# Antibody variants against a DUF4332 protein

The target was a DUF4332 domain-containing protein from the Terrabacteria group. The site addressed by this antibody Fv was mostly helical, with a few loop residues, and rich in charged and polar side chains.

Target sequence: MKRVEARTLRKTGVRTTEKLLKRAGTRSGRRELASATGLPERSILTWVNRADLMRVKGIGEEYSDLLEAAGVETCKELRNRNAQSLLGRMTQINSKKRLVRRLPTEVMVRRWVDHAKELPPAVSH

Starting design: VH: QVQLVQSGAEVKKPGASVKVSCKASGYTYTYDGTNWMRQAPGQGLEWMGWIDISDGDTTYADKFQGRVTFTLDTSISTAYMELSRLRSDDTAVYYCARDDPLGVSEFAYWGQGTLVTVSS VL: DVVMTQSPLSLPVTLGQPASISCRSSQSLVVSETVTLLHWYLQKPGQSPQLLIYLASNRASGVPDRFSGSGSGTDFTLKISRVEAEDVGVYYCMQGKYLPFTFGQGTKLEIK

Antibody residues carry a VH or VL label and are numbered sequentially along each chain; all other residues belong to the target. Every structure and outcome here was predicted by a model, and none was checked by experiment. Each trial was built on and compared with the current lead, which at first was the starting design.

## The VL loops along the target helix

The first trial, VL V31Y, was predicted to bind worse. In CDR-L1, the valine had rested against target L87 and T91, about a helical turn apart. With tyrosine, the complex could not be modelled reliably, so there were no new contacts to interpret. A compact hydrophobic group plausibly suited this patch better than a large aromatic ring.

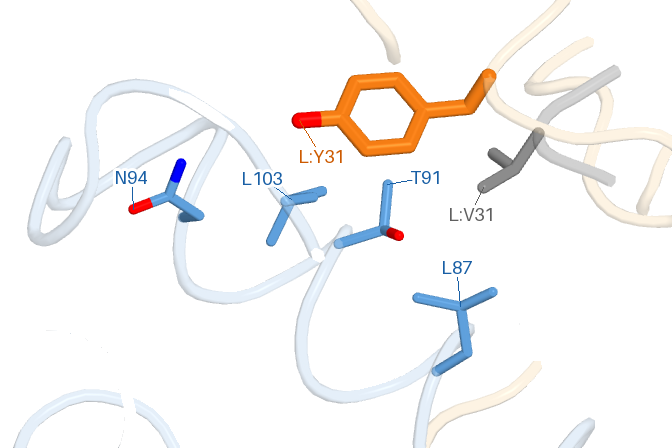
VL V31Y is shown with the old side chain in gray, the new one in orange, and target L87, T91, N94 and L103 in blue. Dashes in these pictures mark polar contacts in a single prediction; the text follows the consensus of the predictions, so the two can differ.

VL L99Y, in CDR-L3, also underperformed in silico. Leucine had lain against target S95, farther along the helix, whereas the tyrosine variant had no dependable placement. The longer, stiffer side chain may have been hard to accommodate.

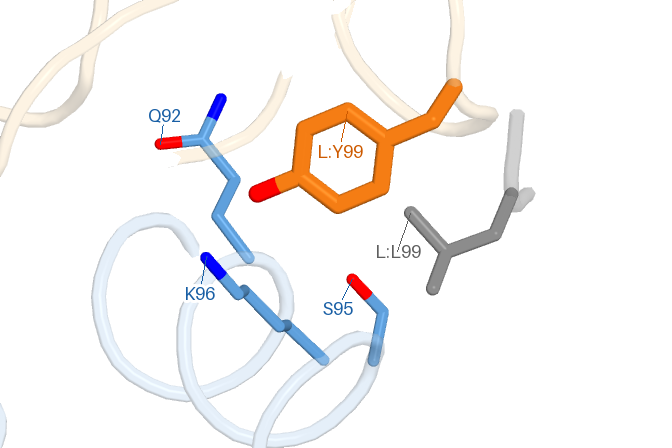
VL L99Y is shown with target Q92, S95 and K96.

Next came VL G96R, which the calculation disfavored. This CDR-L3 glycine had made no consistent contact with the target, and the arginine variant gave only an uncertain complex, so contacts did not explain the result. Glycine takes little room and permits unusual backbone shapes, either of which might have mattered. The starting design remained the current lead.

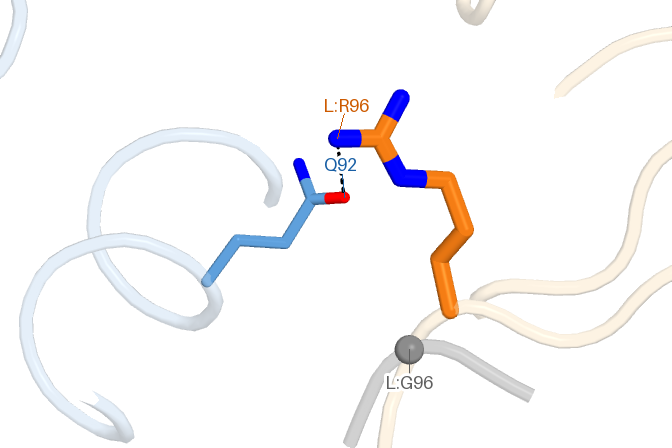
VL G96R is shown with target Q92.

## The surface around target G88 and Q92

VH V104S was predicted to bind more tightly and became the current lead. Valine in this CDR-H3 position had touched target S85, G88 and R89. Serine stayed against S85 and G88 and formed a backbone hydrogen bond to target Q92, while nearby VH E106 gained its own hydrogen bond to that glutamine. A smaller, polar residue may have let the loop settle more comfortably on this largely polar stretch of helix.

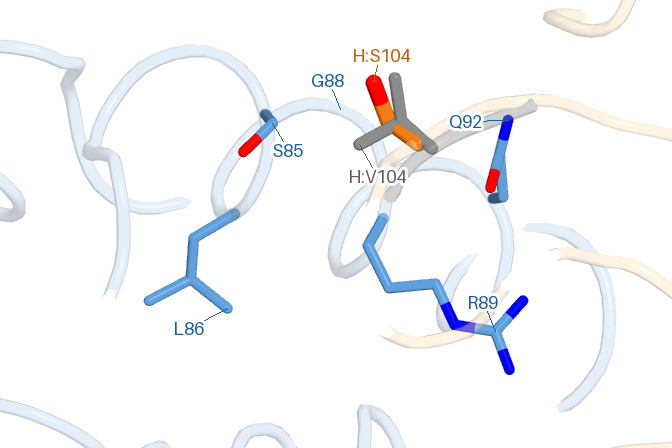
VH V104S is shown with target S85, G88, R89 and Q92.

VL L37N was predicted to be severely damaging. The CDR-L1 leucine had leaned on target T91, and with asparagine the model found no trustworthy arrangement of the partners. The two side chains are broadly similar in shape, which suggested a chemical cause. Leucine can cover a threonine methyl group, whereas an amide is costly to bury without hydrogen-bond partners.

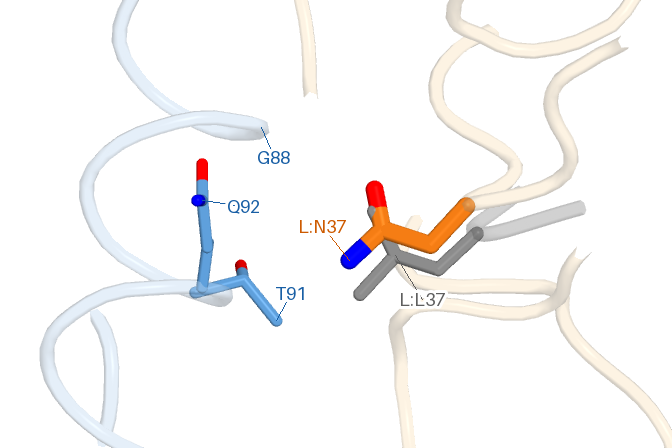
VL L37N is shown with target G88, T91 and Q92.

## CDR-H1 and CDR-H3

VH Y31H outperformed the current lead in silico and was carried forward. The CDR-H1 tyrosine had spread across target E68, A69, G71 and E73, hydrogen bonding to both glutamates and making a backbone hydrogen bond to R89. Histidine kept only the contact with E68 and E73 and the hydrogen bond to E73. Elsewhere, VL L37 gained contact with target G88.

A smaller footprint was therefore no obstacle. The compact, polar imidazole ring may have been a better match for this acidic patch, though the contacts alone did not establish why.

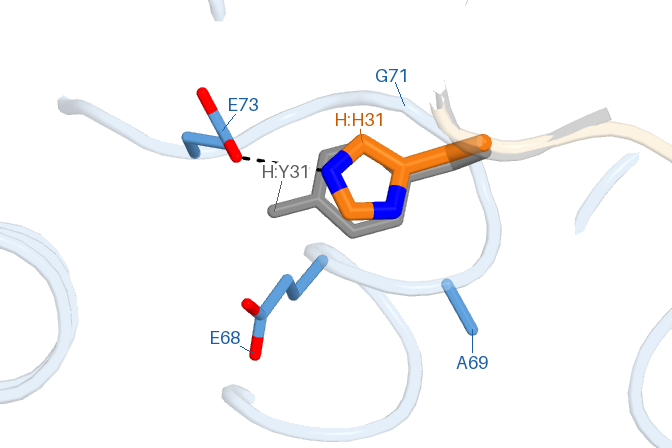
VH Y31H is shown with target E68, A69, G71 and E73.

With VH E106P, the design was predicted to bind far better, and it became the current lead. The CDR-H3 glutamate had pressed against target Q92 and hydrogen bonded to it, while proline only grazed that residue. VL L55 came into contact with target S85. Meanwhile, VH S104 lost a hydrogen bond to the backbone of S85, and VL T34 lost its backbone hydrogen bond to target Q84.

These exchanges did not account for so large a gain. Proline restricts the backbone and may have held the loop in a useful shape. Removing a charge that had no salt-bridge partner on the target could also have helped.

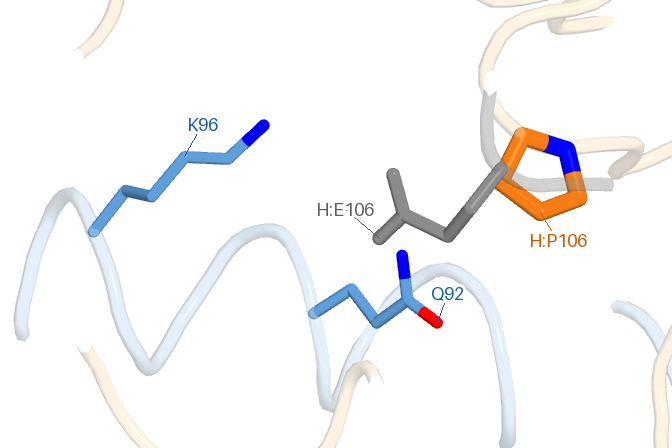
VH E106P is shown with target Q92 and K96.

## The tips of CDR-L1 and CDR-H3

The calculation strongly disfavored VL V35L. Valine had touched only target Q84, whereas leucine also reached L87 and G88. In addition, VH W50 met target I93, and VL T34 recovered its backbone hydrogen bond to Q84. However, VL L37 lost contact with target G88 and Q92, and VL H39 lost its hydrogen bond to Q92. The longer side chain seemed to win its extra contact by displacing neighbors whose interactions mattered more.

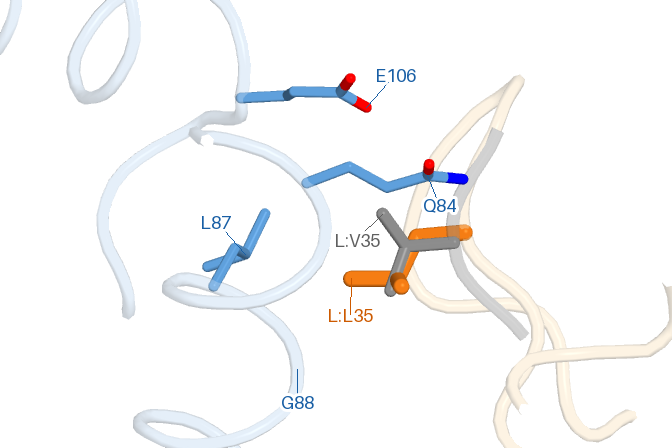
VL V35L is shown with target Q84, L87, G88 and E106.

The paired edits VH G103R/VL T34S were predicted to be advantageous, and both entered the current lead. The VH glycine had had no lasting target contact, and arginine merely brushed target S85. The VL threonine had lain against target E106 and hydrogen bonded to it; serine kept a hydrogen bond and exchanged the packing for a backbone hydrogen bond. VH T59 also gained packing against target K96, as did VL F101 against Q92.

A small hydroxyl side chain is a natural partner for glutamate, but neither edit was tested alone, so the credit could not be assigned.

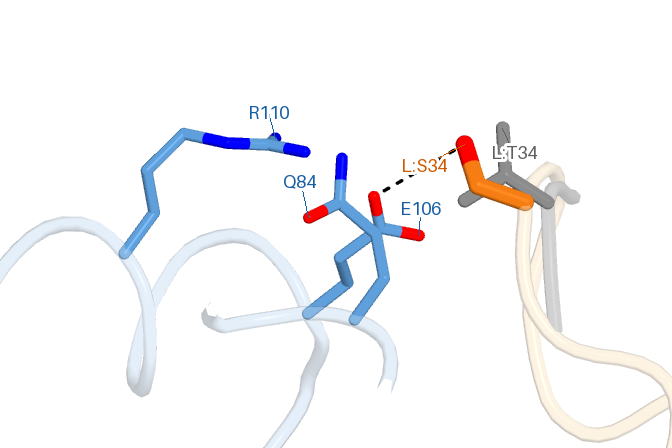
VL T34S is shown with target Q84, E106 and R110.

VL S34H was predicted to be tolerated, with essentially no change. Histidine preserved serine's hydrogen bonding to target E106 and added packing against Q84 and E106. Farther away, VH H31 touched target A69 and VH D52 packed against K97. The position apparently had room for a larger polar residue, but the added contacts brought no computed benefit, and serine stayed.

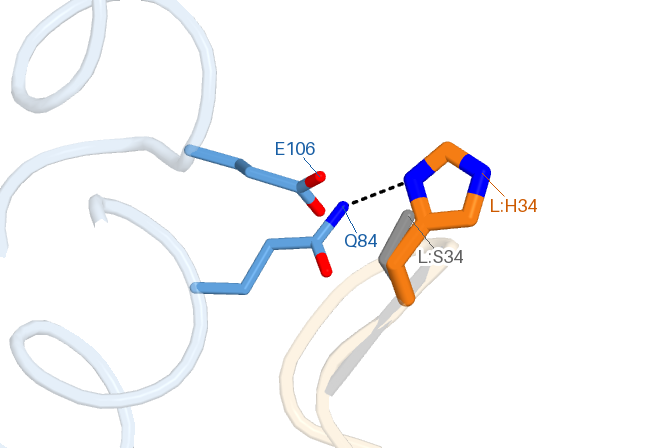
VL S34H is shown with target Q84 and E106.

## CDR-H2 and target K97

VH D52E was predicted to bind much more weakly. Aspartate had formed a salt bridge with target K97, alongside VH D55 and VH D57. Glutamate still made that bridge, and the only contact lost was the packing of VH T59 against target K96, which hardly explained the size of the drop. Perhaps the extra methylene strained a closely spaced acidic cluster. Keeping the charge was not enough in this prediction.

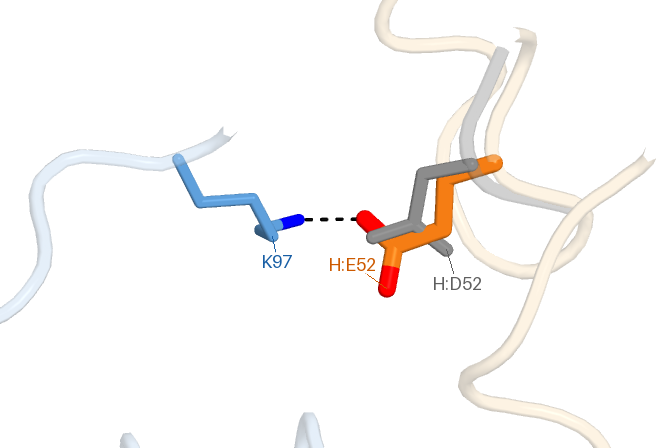
VH D52E is shown with target K97.

## The VL loops near target S85 and E106

VL S32W/VL L55R underperformed by a wide margin in silico. Serine had sat against target E106 and hydrogen bonded to it. Tryptophan instead lay against target L87, R102 and T105 and hydrogen bonded to the backbone of L103 and P104. In CDR-L2, arginine kept leucine's contact with target S85 and added a hydrogen bond.

VH S104 also bonded to the S85 backbone, and VL S34 gained interactions with target Q84 and E106, but VL V31 lost its hold on L87 and T91. The bulky indole may have pushed that valine aside, although the new charge at VL position 55 could equally have contributed. Neither edit was kept.

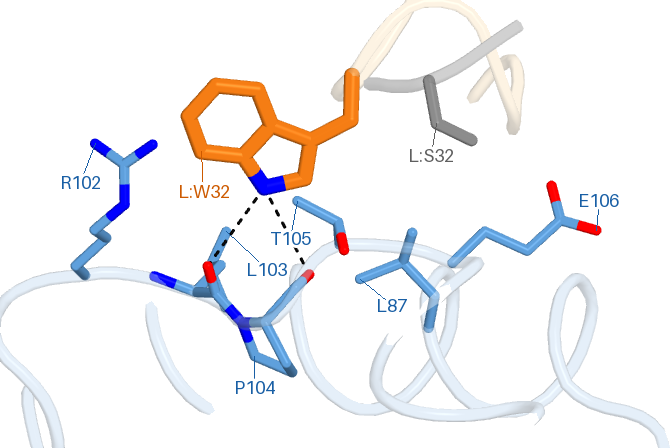
VL S32W is shown with target L87, R102, L103, P104, T105 and E106.

VL S34R was predicted to bind about as well as the current lead, which stayed in place. Arginine replaced serine's hydrogen bonds to target E106 with a salt bridge and rested against Q84. It also brought its positive charge close to target R110, so attraction and repulsion may have roughly cancelled.

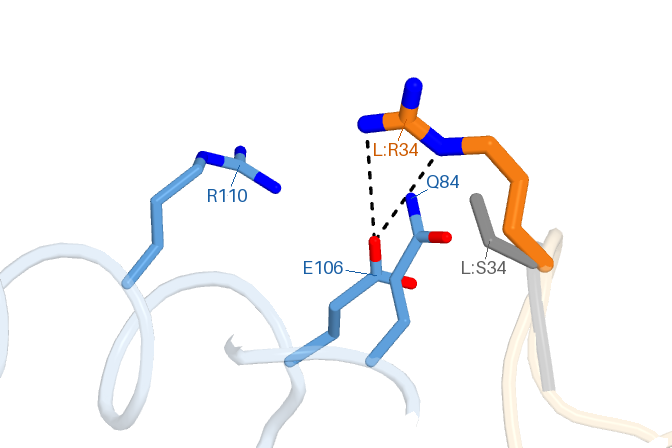
VL S34R is shown with target Q84, E106 and R110.

## Target R89 and the VL contacts

The combination VH D32Y/VL S34F was predicted to be highly damaging. In the current lead, VH D32 formed a salt bridge with target R89, and VL S34 hydrogen bonded to target E106. The variant could not be placed on the target with any certainty. Tyrosine lacks the charge for that bridge, and phenylalanine has no side-chain hydrogen-bond donor, so either edit or both could have been responsible.

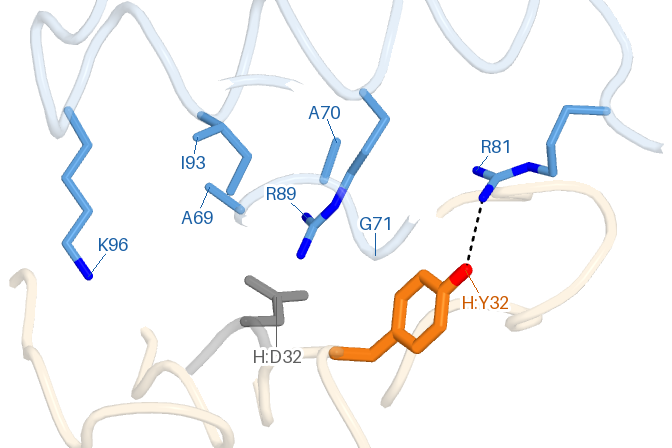
VH D32Y is shown with target A69, A70, G71, R81, R89, I93 and K96.

VH D32R/VL F101L was likewise heavily disfavored by the calculation. The aspartate had paired with target R89, and the CDR-L3 phenylalanine had covered target Q92 and K96. No reliable complex emerged after the edits. Placing a positive charge near R89 was a plausible cause, but the loss of the aromatic ring could not be separated from it.

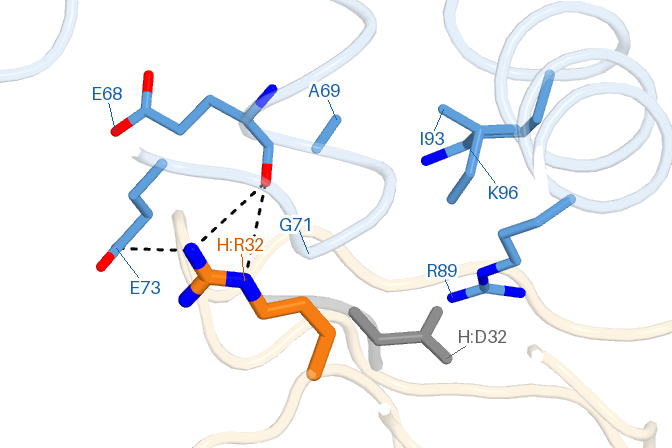
VH D32R is shown with target E68, E73, R89, I93 and K96.

## The whole interface

The best design of the series carried VH Y31H/G103R/V104S/E106P and VL T34S. It was predicted to bind far better than the starting design, and its interface was modelled with confidence.

Final design: VH: QVQLVQSGAEVKKPGASVKVSCKASGYTYTHDGTNWMRQAPGQGLEWMGWIDISDGDTTYADKFQGRVTFTLDTSISTAYMELSRLRSDDTAVYYCARDDPLRSSPFAYWGQGTLVTVSS VL: DVVMTQSPLSLPVTLGQPASISCRSSQSLVVSESVTLLHWYLQKPGQSPQLLIYLASNRASGVPDRFSGSGSGTDFTLKISRVEAEDVGVYYCMQGKYLPFTFGQGTKLEIK

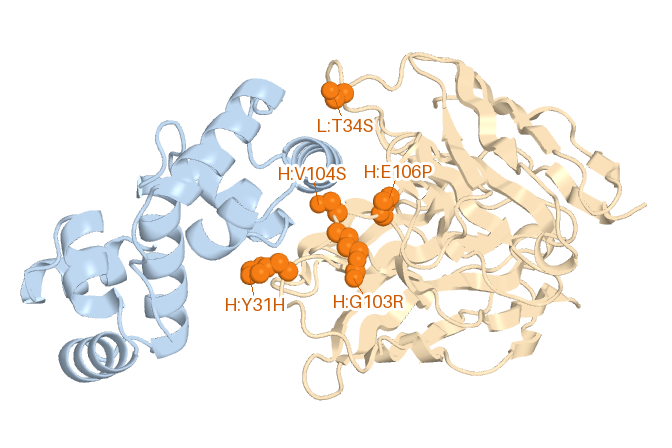
The final complex is shown with the target in pale blue, the binder in pale orange and the side chains that differ from the start as orange spheres.

For this target, the predictions favored acidic VH residues facing the basic side chains: VH D32 and D99 at target R89, and VH D52, D55 and D57 at target K97. Length mattered at VH position 52, where aspartate was much preferred to glutamate. Hydrophobic contact along the helix came from VH W50 and from VL V31, V35, L37, L55, L99 and F101, with VL H39 hydrogen bonding to target Q92.

The calculation also favored histidine at VH 31 beside the target's glutamates, a small polar residue at VH 104 and, most strongly among the single edits, proline at VH 106. Serines at VL 32 and 34 supplied hydrogen bonds to target E106, and VL 34 accepted histidine or arginine about equally well.

The predictions argued against enlarging VL V31, V35, G96 or L99 and against making VL L37 polar. Replacing VH D32 or putting a bulky residue at VL 32 also looked risky, though that evidence came only from paired edits. Overall, they favored compact, chemically matched side chains that left their neighbors' contacts intact over larger ones that simply touched more of the target.